A nanobody against an NTPase from an Ignavibacteria bacterium

The starting design is a 114-residue nanobody that sits against a helix of its target, an NTPase from an Ignavibacteria bacterium, and reaches onto the neighbouring strands and the C-terminal tail. Every structure and binding outcome described here comes from computation, and none from measurement. Residues are numbered sequentially along each chain, not by an antibody scheme.

Target: MNKKIFIYSDKVKSGKTTNLFRWITKQDSVAGILQPVVDEKRFIYSIVDKNLIQLQIDEEQSKKLAENELVRIGSYIFLKSGFEKAQQILKRDLEKNFKWFIVDEIGPLELNGDGLEPTFSEFLTTLHNIESNLVLVVRDKLLSEVIKKYNLEDKFELWKPALNDLQNLTENLL

Starting nanobody: QVQLVESGGGLVQVGGSLRLSCVVSGSTGVPILMGWYRQAPGKRREMVADILIDGNAGYAGSVKGRFTISRDNAKKTSYLQMNNVKPEDTGVYYCRLENSGSYWGQGTQVTVSS

A model of the two together, with the target as the first chain:
Amino acid sequence: MNKKIFIYSDKVKSGKTTNLFRWITKQDSVAGILQPVVDEKRFIYSIVDKNLIQLQIDEEQSKKLAENELVRIGSYIFLKSGFEKAQQILKRDLEKNFKWFIVDEIGPLELNGDGLEPTFSEFLTTLHNIESNLVLVVRDKLLSEVIKKYNLEDKFELWKPALNDLQNLTENLL
Amino acid sequence: QVQLVESGGGLVQVGGSLRLSCVVSGSTGVPILMGWYRQAPGKRREMVADILIDGNAGYAGSVKGRFTISRDNAKKTSYLQMNNVKPEDTGVYYCRLENSGSYWGQGTQVTVSS
């Protein structure tokens, strides 16, 4: 079977993670991670474990931690342990050969060697042994940089979850 | 074993308010999507409102502006606040959740009287 790399790319705040959550509810075989915003804070969601993992914290919480436990970008403060858990989930669940594997998202941290790195780069080198369809979530303004960094030229398709699934959630399902 | 338990149903006067709750128990993890559906006698079960894990909510047109759905991820609970109820809101209200499967509660009766 041919596996494919699919890139879900759109503008910031376009609802990509929300659309993926709705799409996942219609699928039988999905693994990976998403990064939802819940109560104005970003979390890691493990699809297989069905749990939220703390990622973003505020300044008050950060004062109780050493700087080597934190990842800072702009006004955002992230727990390094949250990214470490996300990397462990990526390694663990890729081996299980789910039909779909979601990585939400590849962004400025990964472009600078942080966040889901180095695990994401290693993950891509093993993808040829796996039958999963990989979905990468990438902001449209970063798409060219991500394609170049990870050598994805001619290896991906642009993709979006089906719009009819989103509309059907507001109508009768019986 | 996953169980969904609805509560808060009953008799309410036209224009009144009622709050429904649904508690999820068992080993589902945090539900991706929680929802409320209703079925009036002789009619199909219809979606009323749903809410994703990130708090994004959707509503049927007939209830928009009157009903509010919310959730507590830590308690695995969803709430449906029903305000300004109408006779057409009468029916059995079902809690639903979706992860890698669809689960339904047994239903709670809401009856709107004049």
């Amino acid at each position: 079977m041919n596996k494919k790399i699919f890139i879900y790319s759109d503008k910031v705040k376009s609802g990509k993670t929300t659309n993926l959550f709705r799409w996942i509810t219609k699928q039988d075989s999905v693994a990976g991670i998403l990064q939802p915003v819940v109560d104005e804070k970003r979390f890691i969601y493990s699809i297989v474990d069905k749990n939220l993992i703390q990622l973003q914290i505020d300044e008050e919480q950060s004062k109780k931690l050493a700087e080597n436990e934190l990842v800072r970008i702009g006004s955002y403060i992230f727990l390094k342990s949250g990214f470490e858990k996300a990397q462990q989930i990526l390694k663990r669940d890729l081996e299980k050969n789910f039909k779909w594997f979601i990585v939400d998202e590849i962004g400025p941290l990964e472009l600078n060697g942080d966040g889901l790195e180095p695990t994401f780069s290693e993950f891509l080198t093993t993808l040829h042994n796996i039958e999963s369809n990989l979905v990468l979530v990438v902001r449209d303004k970063l798409l060219s940089e991500v394609i170049k960094k990870y050598n994805l030229e001619d290896k991906f398709e642009l993709w979006k979850p089906a719009l009819n699934d989103l509309q059907n959630l507001t109508e009768n399902l019986l | 074993q996953v169980q969904l338990v609805e509560s808060g149903g009953g008799l309410v006067q036209v224009g009144g308010s009622l709050r429904l709750s649904c508690v999820v128990s068992g080993s589902t993890g945090v539900p991706i999507l929680m929802g409320w559906y209703r079925q009036a006698p002789g009619k199909r079960r219809e979606m009323v409102a749903d809410i994703l894990i990130d708090g994004n909510a959707g509503y049927a047109g007939s209830v928009k502006g009157r009903f509010t759905i919310s959730r507590d991820n830590a308690k695995k609970t969803s709430y449906l606040q029903m305000n300004n109820v109408k006779p057409e809101d009468t029916g059995v209200y079902y809690c639903r959740l979706e992860n890698s499967g669809s689960y339904w509660g047994q239903g709670t009766q809401v009856t709107v009287s004049s």

The target helix presents Thr18, Phe21, Arg22 and Thr25, with Tyr45, Lys50 and Leu52 on the strands alongside. The binder's Ile32 and Ile53 both rest on target Phe21 and Tyr45, its Leu52 lies along the helix, and its Asp50 forms a salt bridge with target Arg22. Framework residues meet the tail. Each mutant is compared with the template, the best design up to that point.

If the binder carries V30T and N99Q, it is predicted to bind about as strongly as before. Binder residue 30 keeps its backbone hydrogen bond with target Lys50, which needs no particular side chain, and Gln99 lies against that lysine as Asn99 does. The template stands.

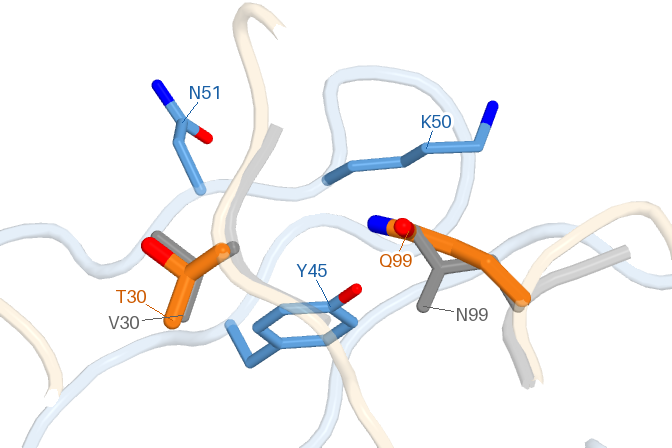
V30T and N99Q beside target Tyr45, Lys50 and Asn51, with old side chains gray, new ones orange and target residues blue. Only one of the repeated predictions is pictured each time, with dashes for its possible hydrogen bonds; the description keeps to bonds found in a majority of the models.

In the modelled complex, the V30Q, I53Y mutant binds far less favorably than the template. It has no reliable placement, so its contacts cannot be read. The binder's Ile53 normally fits against target Phe21, Tyr45 and Leu52, and a tyrosine may be too bulky there, although Gln30 could share the blame.

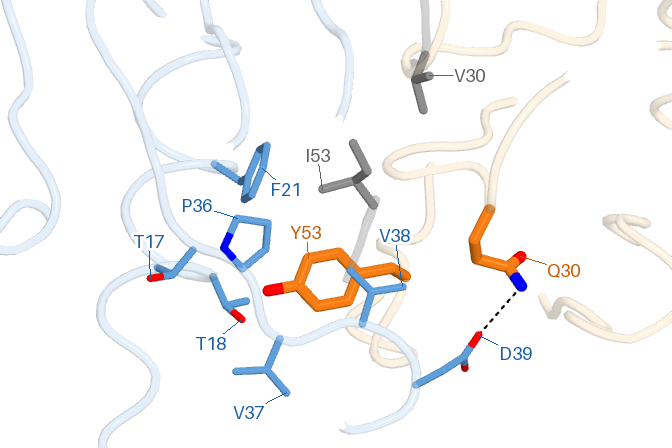
I53Y and V30Q with target Thr18, Phe21 and Pro36 to Asp39.

Bearing E98S, the binder is predicted to bind more strongly. Glu98 presses on target Thr25 without a salt bridge, whereas serine only grazes it, and the binder's Val30 gains a backbone hydrogen bond to target Tyr45. Removing an unpaired charge, which is costly to draw out of water, plausibly helps. This mutant becomes the template.

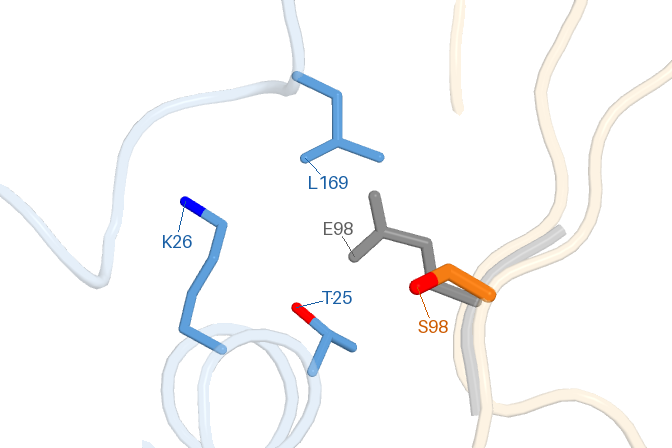
E98S with target Thr25, Lys26 and Leu169.

The complex with the L52V, G58E mutant is computed to be far tighter. The binder's Val52 keeps the leucine's contacts with target Phe21 and Arg22 and also meets Thr18. Where Gly58 hardly reaches the target, glutamate lies along Arg22 and gives it a second salt bridge. The binder's Met47 loses contact with target Asn168. Charge pairing and a closer fit may both contribute, and both substitutions are carried forward.

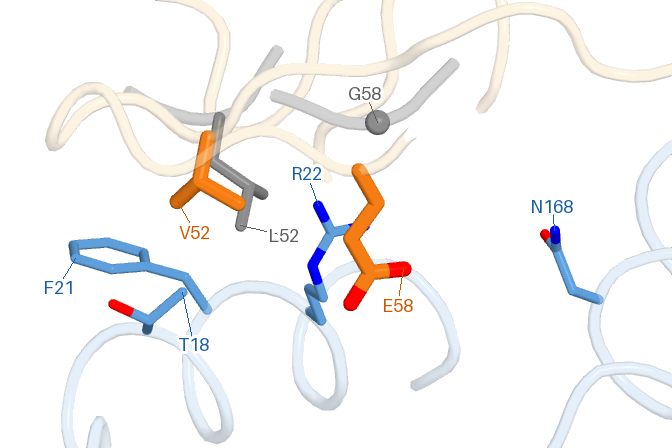
L52V and G58E with target Thr18, Phe21, Arg22 and Asn168.

The V30A, D50E mutant shows reduced predicted binding. Binder residue 30 retains its backbone bond with target Lys50, and Glu50 pairs with target Arg22 as Asp50 does, so the contacts do not explain the decline. Neither substitution is kept.

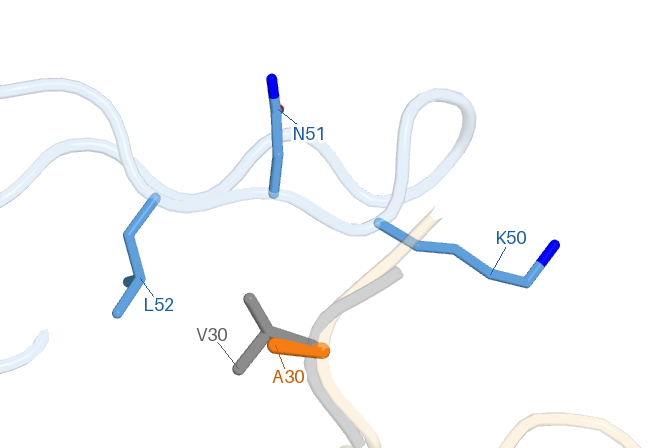
V30A with target Lys50, Asn51 and Leu52.

With T28E, L33Q and N99L, predicted affinity falls below the template's. The binder's Glu28 only brushes target Asp49 and Lys50, and Leu99 takes over the asparagine's contact with Lys50. Gln33 replaces the leucine's faint contacts with a hydrogen bond to target Thr25. A new hydrogen bond need not repay the loss of water around a polar group, but the cost cannot be assigned to one substitution.

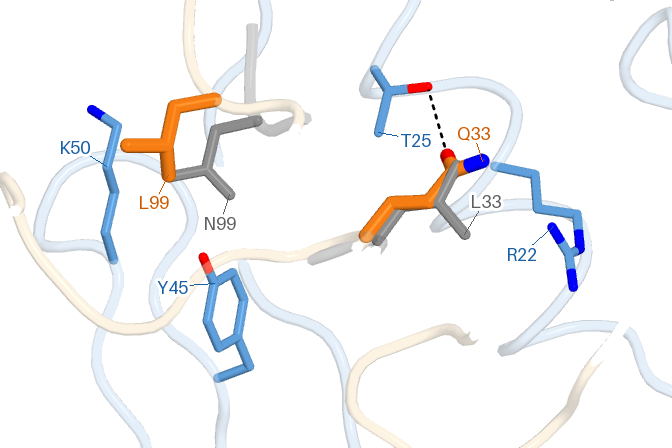
N99L and L33Q with target Arg22, Thr25, Tyr45 and Lys50.

If the binder takes N56I and E58Y, it is expected to bind far less strongly, and no dependable pose emerges. Isoleucine cannot make the side-chain hydrogen bond from binder Asn56 to target Thr18, and tyrosine cannot replace the salt bridge from Glu58 to target Arg22. Losing these polar links together is a likely cause.

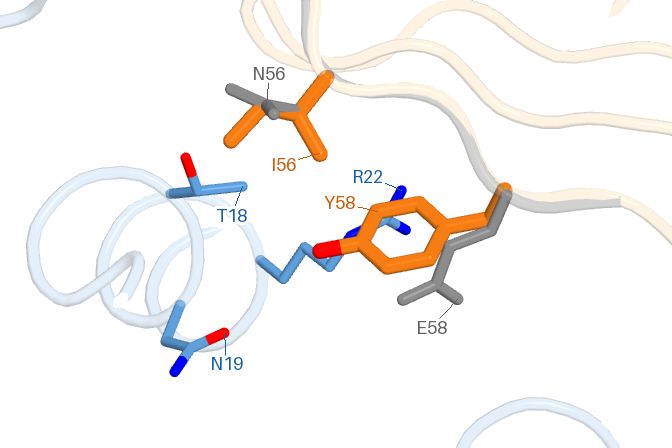
E58Y and N56I, laid onto the template's pose, with target Thr18, Asn19 and Arg22.

Modelled with the target, the L33I, M34L, N99Q mutant binds more favorably than the template. The binder's Ile33 settles against target Arg22 and Thr25, which leucine only skims. Residue 34 has no steady target contact in either form, and Gln99 trades firm contact with target Lys50 for light touches on Ile24, Thr25 and Lys50. The fit of the branched isoleucine is an attractive explanation, though it is not tested alone. All three enter the template.

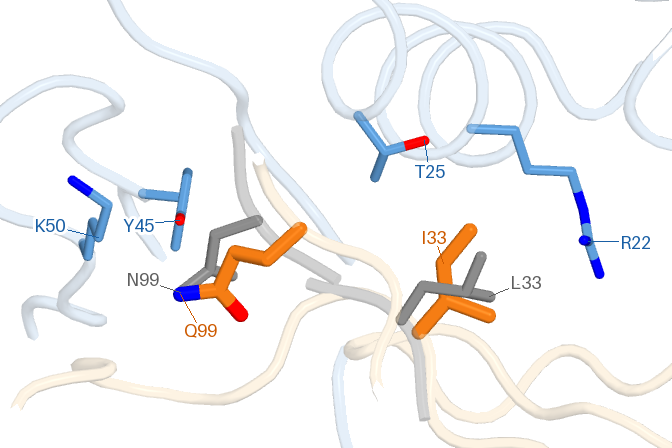
N99Q and L33I with target Arg22, Thr25, Tyr45 and Lys50.

Bearing I33F, E58D and S100V, the binder has much weaker predicted binding. Phe33 loses the isoleucine's close fit to target Arg22 and Thr25, and the shorter Asp58 keeps the salt bridge but no longer lies along the arginine. The binder's Ile32 also loses target Ile24. New contacts, including binder Val100 against target Asp28, apparently do not compensate for looser packing on the helix.

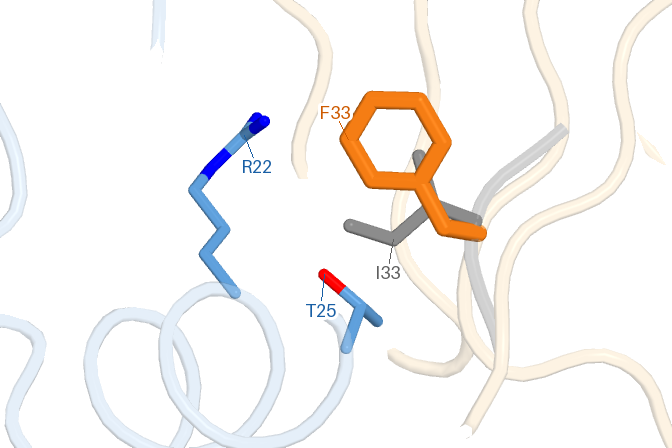
I33F with target Arg22 and Thr25.

The complex with the I32F, I53S mutant is predicted to be far weaker, and its arrangement is uncertain. In the template, these two isoleucines share target Phe21 and Tyr45, with Ile32 also covering target Ile24 and Thr25. Enlarging one while making the other small and polar probably disrupts this hydrophobic cluster.

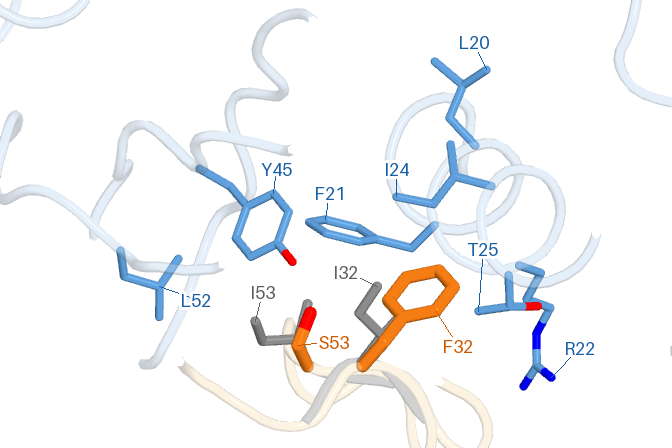
I32F and I53S, laid onto the template's pose, with target Phe21, Ile24, Thr25, Tyr45 and Leu52.

The T28V, V30T mutant shows essentially unchanged predicted binding. Binder residue 28 still only grazes target Lys50, and the backbone bond from residue 30 persists. Threonine and valine have similar shapes and seem interchangeable here. The template is retained.

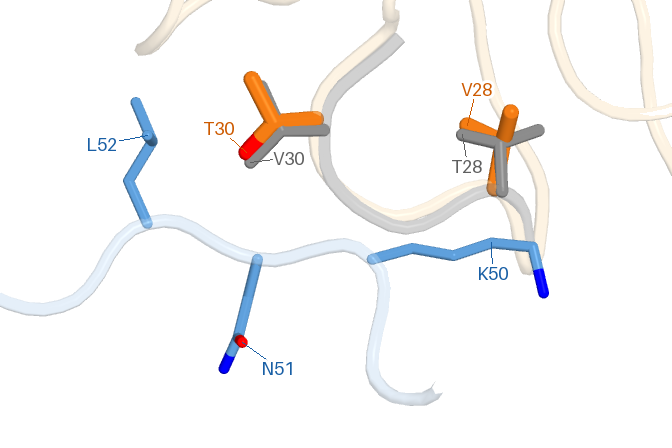
V30T and T28V with target Lys50, Asn51 and Leu52.

With I53Y, N56T and S100H, predicted affinity drops sharply. The binder's Tyr53 keeps target Phe21 but leaves Tyr45 and Leu52 for the Pro36 to Val38 loop, and Thr56 loses the hydrogen bond to target Thr18. The whole binder shifts. Its His100 now meets target Val30 and Lys50, while its own Val30 loses the backbone bond and its Ile32 leaves target Ile24 and Thr25. A ring too large for the isoleucine's site could drive this displacement.

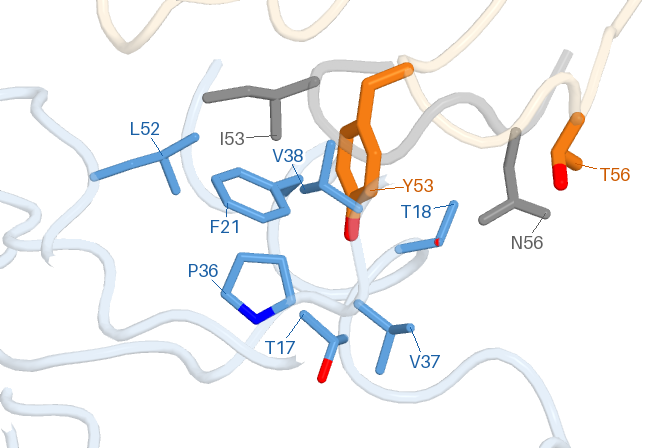
I53Y and N56T with target Thr18, Phe21, Pro36, Val37, Val38 and Leu52.

If the binder is given G29P, I53V and D54S, it is predicted to bind much less strongly. Pro29 gains contact with target Lys50, but Val53, one carbon short of isoleucine, no longer reaches target Tyr45. Ser54 loses the aspartate's hydrogen bond to target Thr18, and the binder's Val52 also parts from that threonine. The combined loosening of CDR2 may account for the result.

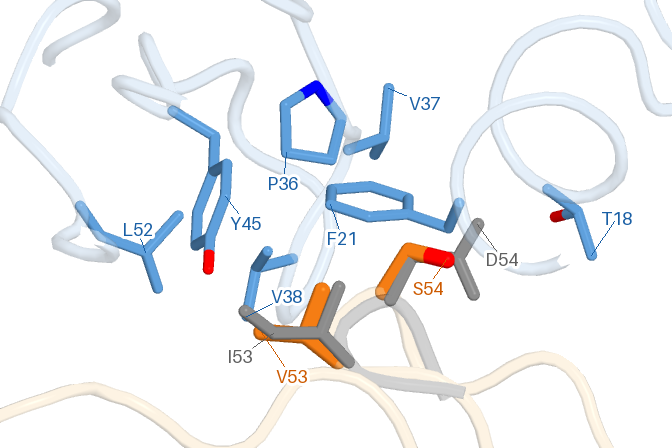
I53V and D54S with target Thr18, Phe21, Tyr45 and Leu52.

In the model, the I53E mutant binds far less favorably than the template and finds no convincing pose. This single substitution puts a carboxylate where isoleucine meets target Phe21, Tyr45 and Leu52, a surface poorly suited to burying charge. Together with the tyrosine, serine and valine mutants, it suggests that both the hydrophobicity and the shape of isoleucine matter.

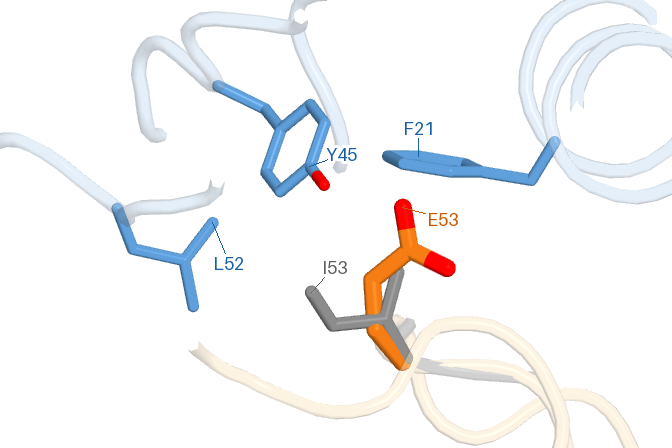
I53E, laid onto the template's pose, with target Phe21, Tyr45 and Leu52.

Bearing S100H alone, the binder is predicted to bind with about the same strength. Histidine exchanges the serine's slight contact with target Thr25 for a hydrogen bond to the backbone of target Gln27, without evident benefit, and is not adopted. The earlier loss with I53Y, N56T and S100H therefore probably arises in CDR2.

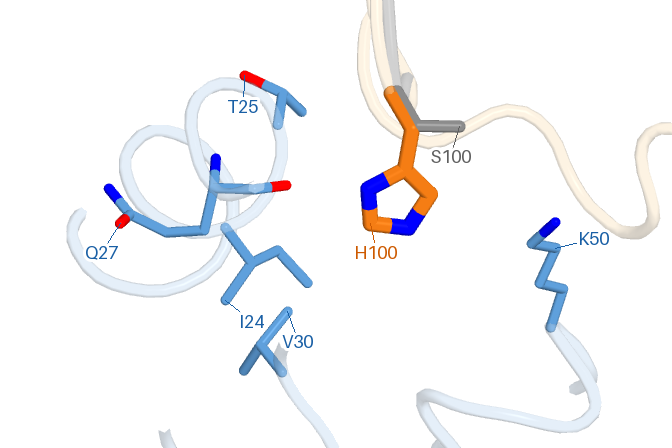
S100H with target Ile24, Thr25, Gln27, Val30 and Lys50.

The complex with the S100A mutant is computed to be about as tight as the template's. Alanine merely brushes target Thr25 and Gln27. Binder position 100 appears to lie at the rim of the interface, where the serine hydroxyl is dispensable, and the template stays as it is.

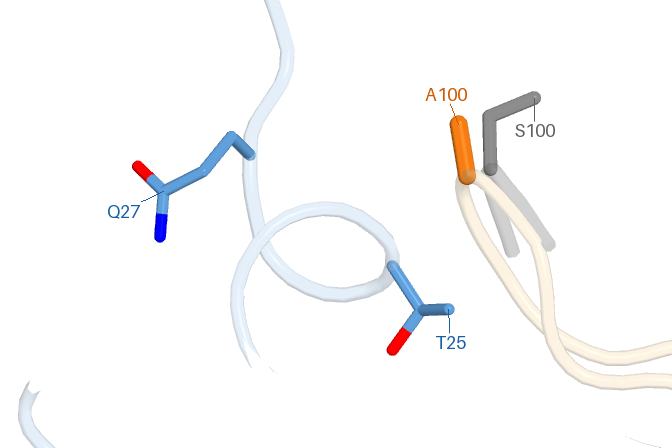
S100A with target Thr25 and Gln27.

The D54E, E58V mutant shows greatly reduced predicted binding. The binder's Glu54 keeps a hydrogen bond to target Thr18, adds others to the backbone of Thr18 and Val37, and touches Thr17 and Pro36. Val58, however, cannot form the salt bridge with target Arg22, and the binder's Val52 loses target Phe21. These central losses seem to outweigh the additions.

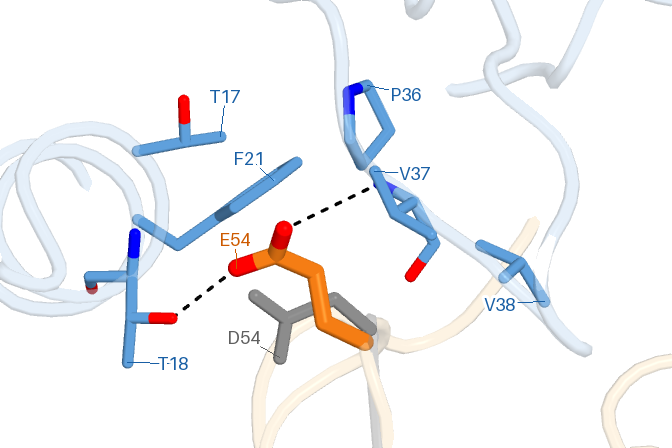
D54E with target Thr17, Thr18, Phe21, Pro36 and Val37.

With I33R, E58K and R96V, predicted affinity is far below the template's. The binder's Arg33 brings a like charge close to target Arg22, Lys58 gives up that arginine for target Leu166, and Val96 loses the salt bridge to target Glu171. The pose shifts, drawing the binder's Val52 off target Thr18 and Phe21 and breaking the hydrogen bond from Asn56. Repulsion and lost ion pairs probably act together.

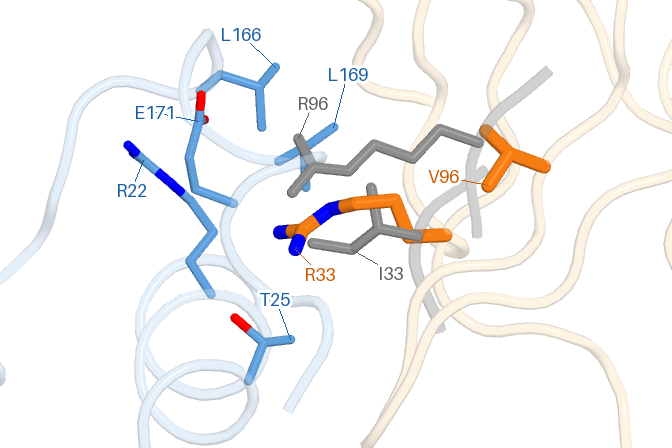
I33R and R96V with target Arg22, Thr25, Leu166, Leu169 and Glu171.

The best design overall carries L33I, M34L, L52V, G58E, E98S and N99Q. It is predicted to bind far better than the starting nanobody, with a confidently modelled interface.

Final nanobody: QVQLVESGGGLVQVGGSLRLSCVVSGSTGVPIILGWYRQAPGKRREMVADIVIDGNAEYAGSVKGRFTISRDNAKKTSYLQMNNVKPEDTGVYYCRLSQSGSYWGQGTQVTVSS

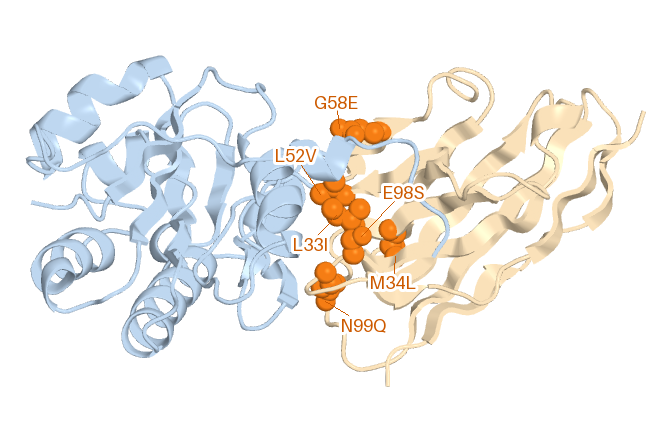
The whole final complex, with the target pale blue, the binder pale orange and side chains that differ from the start as orange spheres.

Against this target, the predictions favor compact, branched hydrophobic side chains along the helix. Binder Ile32 and Ile53 cover target Phe21 and Tyr45, while Ile33 and Val52 fit around target Arg22. That arginine is best served by two carboxylates, binder Asp50 and the longer Glu58. Binder Asp54 and Asn56 supply hydrogen bonds to target Thr18, the backbone of Val30 holds target Lys50, and Arg96 pairs with Glu171 in the target's tail, which framework residues also cover.

The predictions prefer a small, neutral serine to glutamate at binder position 98 and allow modest changes at 28, 30 and 100. They disfavor charge at 53, and, on the evidence of combined substitutions, aromatic rings at 32, 33 or 53, positive charge near target Arg22, and any replacement tried for Glu58. Extra contacts at the edge are not predicted to make up for a poorer fit around target Phe21 and Arg22.